# Fitting a nanobody to an acidic face of an FMN-binding domain

Acidic side chains and exposed hydrophobic ones make conflicting demands on a binder. A buried carboxylate needs polar partners to replace the water it loses, while a hydrocarbon surface needs a close, nonpolar fit. Both kinds lay side by side on a helix and the following loop of this target, an FMN-binding domain protein from Fusobacteriaceae.

Target sequence: MRKIDKIRRLGVVLFICSGIFTGFYEMATVLPEFKGKGQGFSGEVSVKVSMSGDEIKNIMVTSHGDTPEIAQMAIDNIIPEIIITQSIEVDDIGGATYTSRGIKEAVGNAIEKSKLL

Starting nanobody (VHH): QVQLQESGGGLVQAGGSLRLSCKASGISFESLQTTWYRQAPGKERELVALITKHGKEGTVDSVKGRFTISRDNVQNTVYLEMNNLKPEDTAVYYCNALDKSTYKHYWGQGTQVTVSS

The two are predicted to dock like this:
């Protein structure tokens, strides 16, 4: 409980209950997020990438300008593949080529930012 | 006619090993992305391991270091090497092949893996 006790002293002068304490502990372990942008078919693709050191833990597409169904094809296939292989060097999804490229560019942009900080 | 057939499942004690096979006919794994999924009773199907047509592979965190996916293009077979098995690994394991250029999926019928304490 060493880090937790330190966080409790610094962050929570106003305790409410044990449920809030548990929530506060989980908040203290939130991974850093990095924003990235890329060019999709009809507009910009924006992502947030959660990192643990150099490891990609989560990728969320926060906005895109593409057709929802086409974007979802790319999201459903590209995101898990990047996370599992830990690489943006993945093939595009047929029928969603530009969205696939936009996602890869955005994730690469976010990862590059993580290395500068 | 494209067919995938899983084999190699069975009953094993915790700490044991199994090797699952997915043999394809009517199509070459060399042109496909192959994924192993598993589904425990009452649970959603979950991704376990992936190998791209270019040979890049990985696993989800829960089996990292214990499971390895590989492909033999001569035998037209994809393997899942499963070591240090745990009761939590008990599930039906499914082979999925994806042609990313056409967005077509092919599924096997599954093979049961049961890990006893």
């Amino acid at each position: 409980m060493r880090k937790i006790d330190k966080i409790r002293r610094l962050g929570v002068v106003l305790f409410i209950c044990s449920g809030i304490f548990t929530g506060f502990y989980e908040m203290a372990t939130v991974l850093p997020e990095f924003k990235g942008k890329g060019q999709g078919f009809s507009g910009e693709v924006s992502v947030k990438v959660s990192m643990s050191g150099d490891e990609i833990k989560n990728i969320m597409v926060t906005s895109h300008g593409d057709t929802p169904e086409i974007a979802q094809m790319a999201i459903d296939n590209i995101i898990p593949e990047i996370i599992i292989t830990q690489s943006i060097e993945v093939d595009d999804i047929g029928g969603a080529t530009y969205t696939s490229r936009g996602i890869k560019e955005a994730v690469g942009n976010a990862i590059e930012k993580s290395k500068l900080l | 006619q494209v067919q995938l057939q899983e084999s190699g499942g069975g009953l094993v004690q915790a700490g044991g090993s199994l090797r699952l096979s997915c043999k394809a006919s009517g199509i070459s794994f060399e042109s496909l992305q192959t994924t192993w999924y598993r589904q425990a009773p009452g649970k959603e199907r979950e991704l376990v391991a992936l190998i791209t047509k270019h040979g890049k592979e990985g696993t989800v965190d829960s089996v990292k270091g214990r499971f390895t996916i590989s492909r033999d293009n001569v035998q037209n077979t994809v393997y899942l090497e499963m070591n240090n098995l745990k009761p939590e690994d008990t599930a039906v394991y499914y082979c999925n092949a994806l042609d990313k250029s056409t967005y077509k999926h092919y599924w096997g019928q599954g093979t049961q893996v049961t890990v006893s304490s």

All structures and effects here came from computational prediction, and none was confirmed by experiment. Residues are numbered sequentially along each chain, with no antibody numbering scheme. Each candidate carried one or two binder substitutions and was compared with the parent, the best design up to that point.

## CDR3 beside the helix

The first candidate carried Y103→N in CDR3. The tyrosine had packed against the target's M73 and I93 and hydrogen-bonded to its N77. The substitution was predicted to strengthen binding greatly, and this candidate became the parent.

N103 kept both packing contacts but gave up the hydrogen bond. Elsewhere, the binder's T52 now met the target's E81, and the binder's L98 met the target's I93. Removing the bulky ring may have let the nanobody settle more closely, which would have outweighed one lost bond.

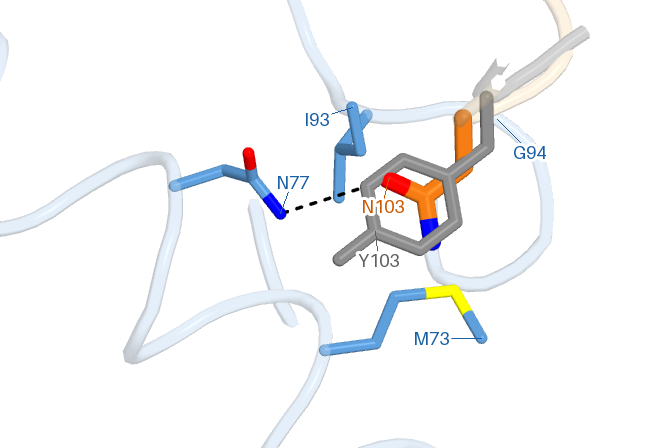
Y103→N near the target's M73, N77, I93 and G94, with the old side chain in gray, the new one in orange and target residues in blue. Throughout, dashed lines are the polar contacts of just the one model drawn; the text follows the consensus of the predictions, so the two can differ.

## CDR2 on the helix

The next candidate combined L50→F and T52→V in CDR2. L50 had rested on the target's E81 and I84, and T52 on E81. The pair was predicted to bind far more weakly and was dropped.

No reliable bound structure emerged. A phenyl ring may have crowded the helix, or valine may have been a poor neighbor for a carboxylate, but the two effects could not be separated.

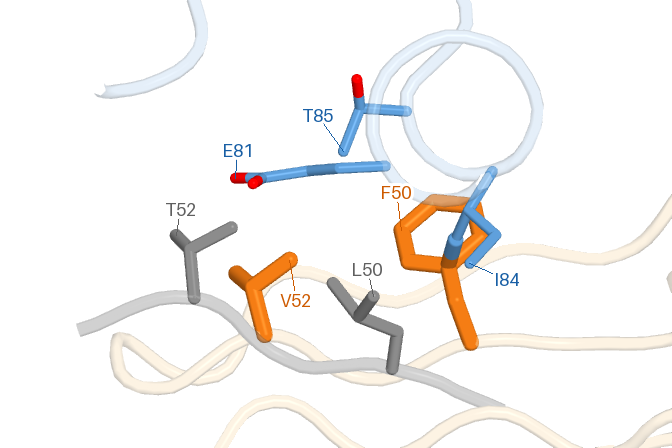
L50→F and T52→V beside the target's E81, I84 and T85.

Another candidate paired L50→I with N103→K, replacing the leucine on the target's E81 and I84 and the asparagine on its M73 and I93. Predicted binding weakened sharply, so the parent stayed.

The complex could not be modelled with confidence. Isoleucine branches closer to the backbone than leucine, and lysine would bring a charge to a hydrophobic patch; either might have interfered.

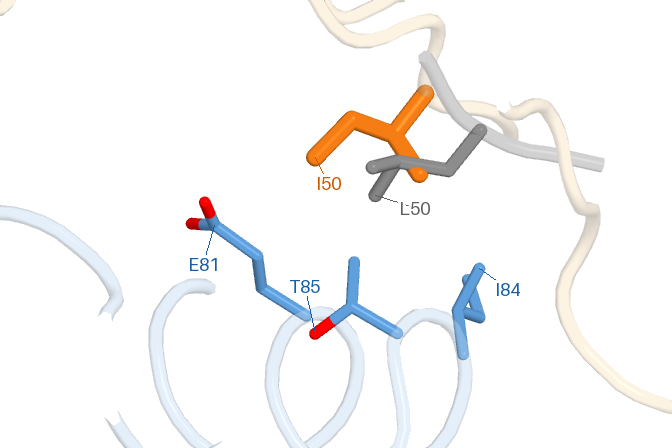
L50→I with the target's E81, I84 and T85.

L50→I was then combined with T52→N, changing the leucine against the target's E81 and I84 and the threonine against E81. This candidate was predicted to bind more tightly and became the parent, carrying both substitutions along with N103.

I50 extended its packing to the target's T85, while N52 hydrogen-bonded to E81 and to the backbone of E89. The binder's K53 gained packing and a salt bridge with the target's D91, and the binder's H54 also packed there. The binder's K56 lost a hydrogen bond to the target's S87, and N103 drew away from the target's M73. An amide linking helix and loop plausibly suited this site, though neither substitution could take sole credit. Since isoleucine was acceptable here, lysine became the likelier cause of the preceding loss.

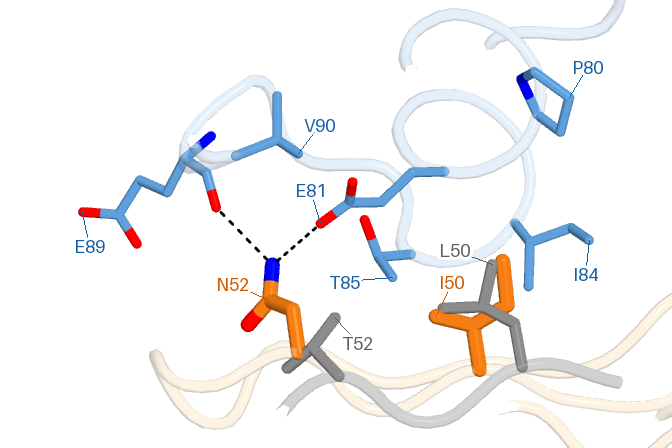
L50→I and T52→N among the target's P80, E81, I84, T85, E89 and V90.

## Along the edges of CDR3 and CDR2

T102→V replaced a CDR3 threonine that had no consistent contact with the target. Predicted binding was essentially unchanged, and the parent was kept. Valine made no steady contact either, so exchanging a hydroxyl for a methyl probably went unnoticed by the target.

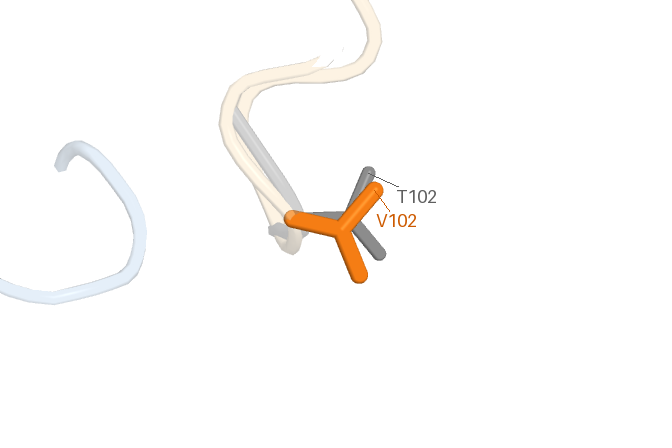
T102→V, with no target residue near enough to be drawn.

E57→S shortened a CDR2 glutamate that only grazed the target's I84 and T85. The candidate was predicted to bind about as tightly as the parent and was not carried forward. Serine stayed just as peripheral. Removing a negative charge might seem helpful against an acidic surface, but this one apparently lay too far out to matter.

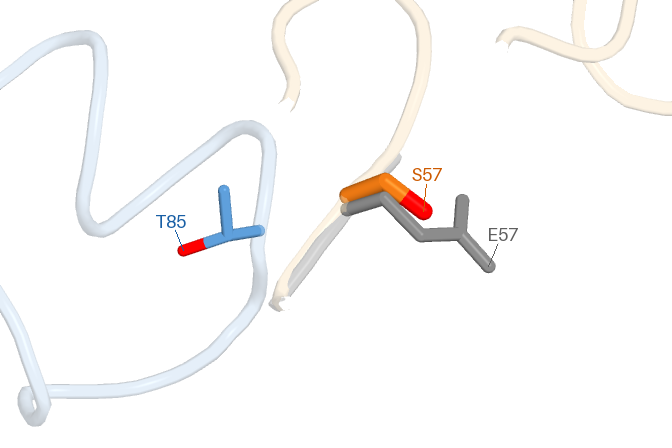
E57→S near the target's T85.

K56→R exchanged one CDR2 cation for another. The lysine had lain along the target's T85, S87 and E89, forming a salt bridge with E89. The prediction showed no appreciable change in binding, and lysine was retained.

Arginine preserved the salt bridge and the packing on T85 and S87, but no longer packed on E89. The binder's N103 regained the target's M73, while the binder's I50, N52 and K53 lost some contact with the target's T85, E89 backbone and D91, respectively. Either long cation seemed able to serve here.

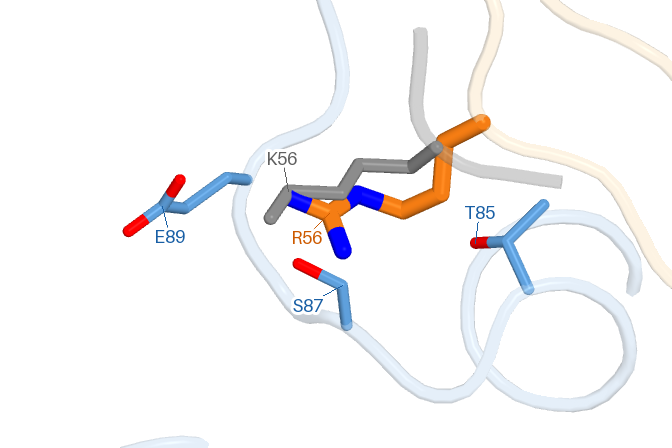
K56→R beside the target's T85, S87 and E89.

## CDR2 between helix and loop

G58→I added a branched side chain where a CDR2 glycine had only brushed the target's I84 and T85. It was predicted to weaken binding severely and was discarded.

The variant had no dependable bound pose. Glycine may have been what allowed the binder's backbone to approach the helix, or it may have supported a conformation that isoleucine resisted. Sparse contact did not necessarily mean spare room.

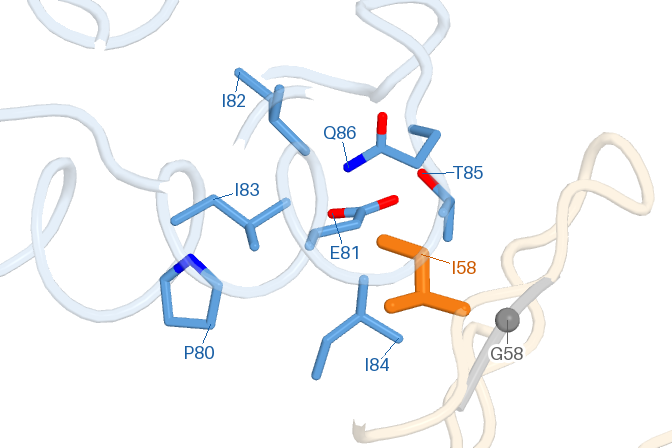
G58→I laid onto the parent's pose, against target residues P80 through Q86.

The next candidate joined N52→Q to N103→Y, which restored the original tyrosine. N52 had hydrogen-bonded to the target's E81 and E89 backbone, and N103 had packed on its I93. Much weaker binding was predicted, and both asparagines stayed.

Q52 kept the bond to E81 and touched T85, but missed the E89 backbone. Y103 recovered its earlier contacts with M73 and N77. Meanwhile, the binder's I50 left the target's T85, and the binder's K53 and H54 lost packing and a hydrogen bond, respectively, at the target's D91. The longer amide may have displaced CDR2, although the tyrosine, already disfavored in the first comparison, could have explained much of the loss.

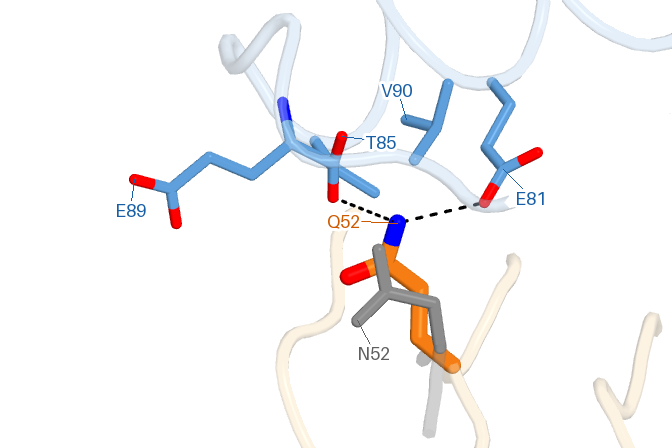
N52→Q with the target's E81, T85, E89 and V90.

N52→Y and K53→R came together, altering the asparagine that linked the target's E81 and E89 and the lysine paired with its D91. This candidate was predicted to bind far more weakly and was set aside.

Its placement on the target was uncertain. Arginine preserved the charge, whereas tyrosine put a large ring in place of a compact amide. That made tyrosine the more natural suspect, though it was not tested alone.

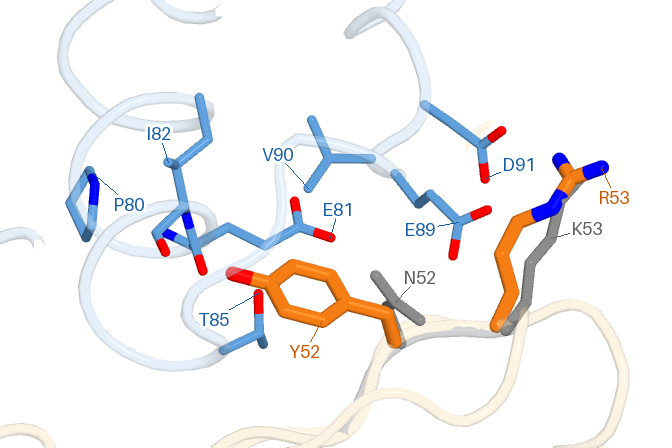
N52→Y and K53→R laid onto the parent's pose, near the target's P80, E81, I82, T85 and E89 through D91.

I50→M with G58→N changed two residues facing the helix. I50 had packed on the target's E81, I84 and T85, and G58 had skimmed the latter two. The combination was predicted to weaken binding greatly, leaving the parent in place.

No trustworthy complex was obtained. A second loss involving position 58 was consistent with a need for glycine, but flexible methionine might also have fitted less well than isoleucine.

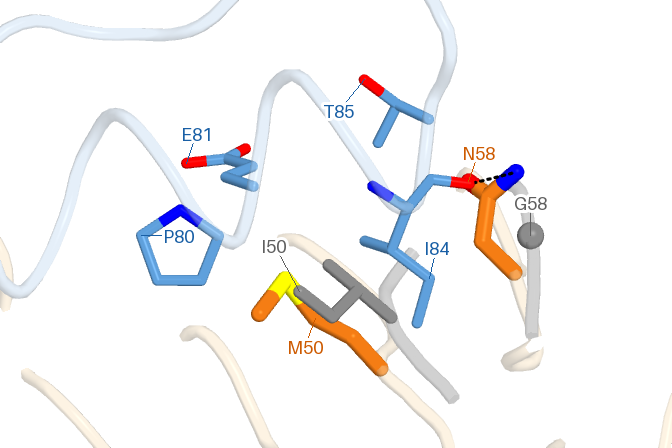
I50→M and G58→N facing the target's P80, E81, I84 and T85.

## CDR3 and CDR2 around the acidic loop

S101→G removed the side chain of a CDR3 serine that lay in faint contact with the target's G94. Predicted binding held level, and the serine was kept. Glycine made the same marginal contact, suggesting that the hydroxyl had contributed little.

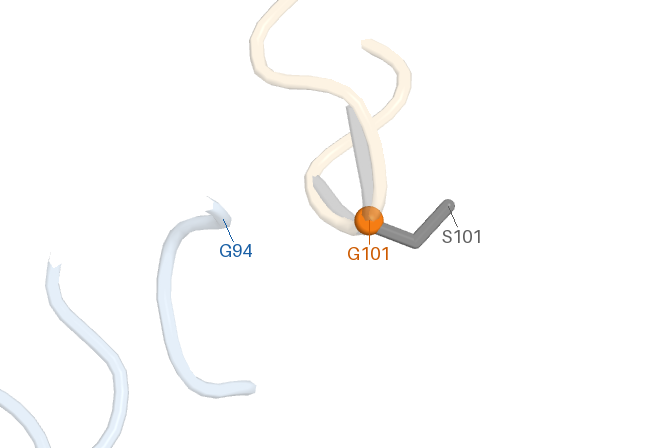
S101→G next to the target's G94.

K100→G removed the neighboring side chain. This lysine had formed a salt bridge with the target's E81, hydrogen-bonded to N77 and the D91 backbone, and packed on D91 and I93. Its own backbone had bonded to that of the target's G94. The candidate was predicted to bind much more weakly and was rejected.

Of those interactions, only the backbone bond to G94 survived. The binder's L98 also lost the target's I93, while the binder's H54 picked up the target's V90. Lysine had probably tied helix and loop together, its hydrocarbon stem packing while its charged tip met several oxygen atoms.

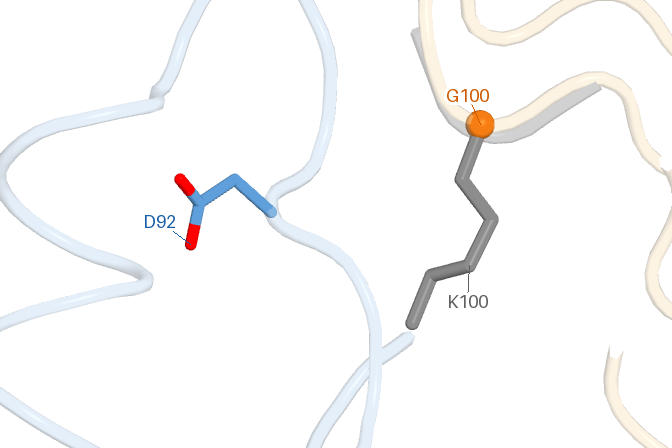
K100→G with the parent laid onto the new pose, showing the target's D92.

I50→V and L98→Y were tried together. I50 had covered the target's E81, I84 and T85, and L98 in CDR3 had touched its I93. The prediction was a steep fall in binding strength, so neither was adopted.

The binding pose was left unresolved. Valine might have left a gap against the helix, or tyrosine might have crowded I93; no contacts were available to decide between them.

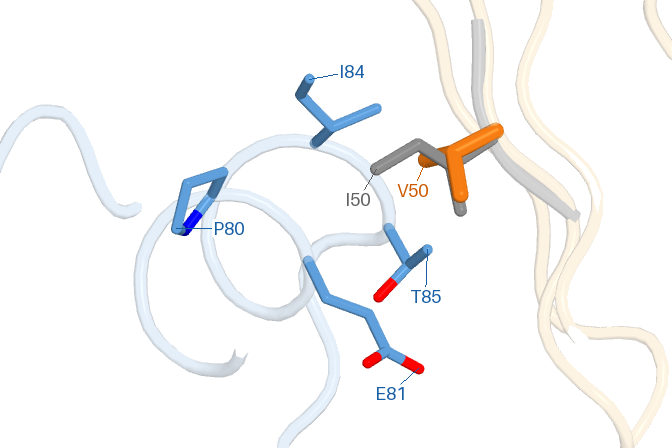
I50→V laid onto the parent's pose, beside the target's P80, E81, I84 and T85.

G58→I returned alongside K100→I, replacing the glycine near the target's I84 and T85 and the lysine that reached its N77, E81 and loop. Binding was predicted to be far weaker, and the parent remained.

Again there was no credible pose. Isoleucine could not supply lysine's charge or side-chain hydrogen bonds, but G58→I had caused a large loss alone, so this candidate said little about position 100.

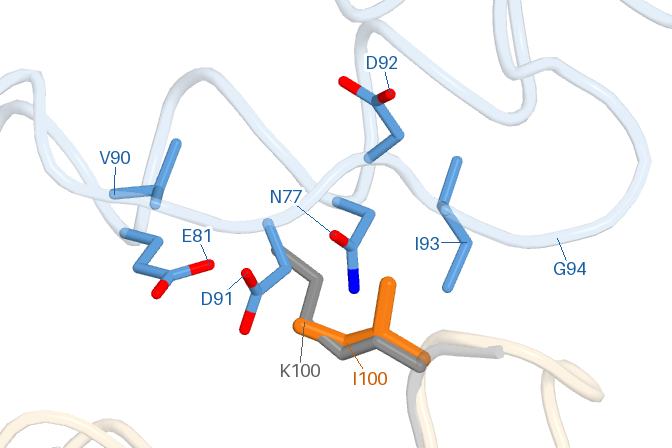
K100→I laid onto the parent's pose, among the target's N77, E81 and V90 through G94.

K100→N put a short, neutral amide in place of the lysine that had linked the target's N77, E81, D91, I93 and G94. It was predicted to weaken binding, though less than glycine had, and lysine was retained.

N100 still packed on D91 and kept the backbone bond to G94, but lost the salt bridge, the other hydrogen bonds and the contact with I93. Polarity alone seemed insufficient without lysine's reach and charge.

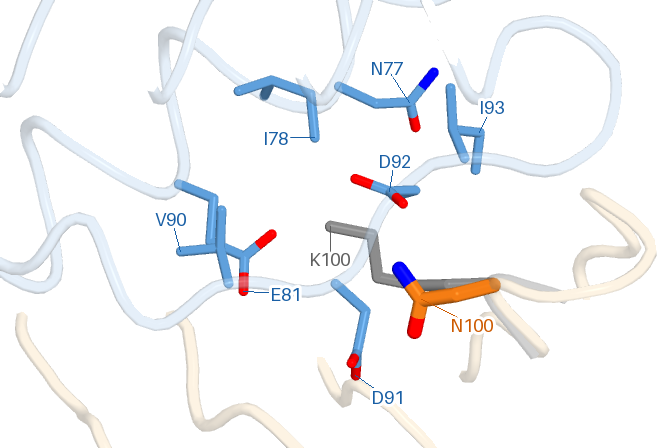
K100→N among the target's N77, I78, E81 and V90 through I93.

K53→S and E57→H were combined in CDR2. K53 had packed on the target's D91 and formed a salt bridge with it, while E57 had been at the fringe of I84 and T85. The candidate was predicted to bind more tightly and became the parent.

S53 hydrogen-bonded to D91, H57 remained peripheral, and the binder's H54 gained packing on the target's V90. A short hydroxyl may have satisfied the aspartate while letting the loops nestle closer. The earlier neutral result at position 57 pointed toward serine as the cause, but histidine could have contributed.

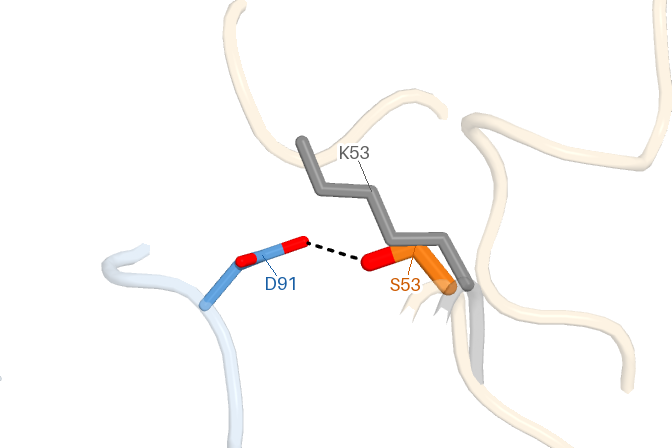
K53→S beside the target's D91.

## What this target wants from a binder

The best design carried L50→I, T52→N, K53→S, E57→H and Y103→N. It had a confidently modelled interface and was predicted to bind far more tightly than the starting nanobody.

Final nanobody: QVQLQESGGGLVQAGGSLRLSCKASGISFESLQTTWYRQAPGKERELVAIINSHGKHGTVDSVKGRFTISRDNVQNTVYLEMNNLKPEDTAVYYCNALDKSTNKHYWGQGTQVTVSS

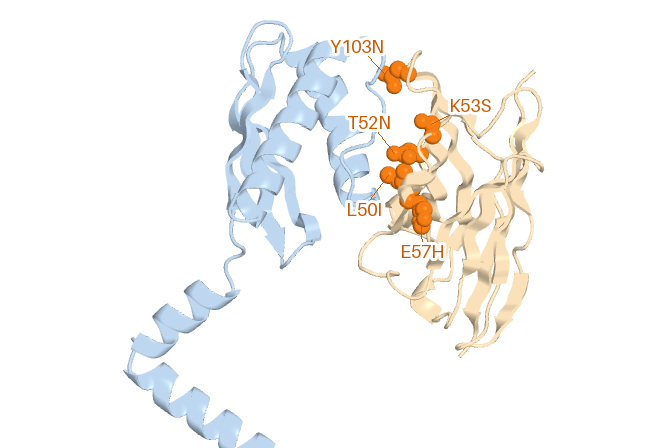
The final complex, with the target in pale blue, the binder in pale orange and the side chains that differ from the start as orange spheres.

The predictions favored a long cation at binder position 100, where lysine reached the target's N77, E81 and loop backbone. In CDR2 they favored compact polar groups: N52 between the target's E81 and E89 backbone, and S53 with H54 at its D91. Lysine or arginine served at binder position 56, opposite the target's E89.

The favored hydrophobic contacts were modest in size. The binder's I50, with framework residues L47 and V60, covered the target's I84, while the binder's L98 and small N103 met its I93. The binder's Q33 packed on the target's E81, and framework D61 and K64 paired with the target's K57 and E55, respectively, although D61 also lay near the like-charged E55. Q33, H54 and these framework residues were never varied.

The predictions argued against shortening and neutralizing K100, replacing G58, or restoring tyrosine at 103. Aromatic rings at 50, 52 and 98 also looked unfavorable, though they were only tried in paired substitutions. Single changes at 57, 101 and 102 made little difference. Overall, the models favored a close fit with well-placed polar partners over added bulk or positive charge for its own sake.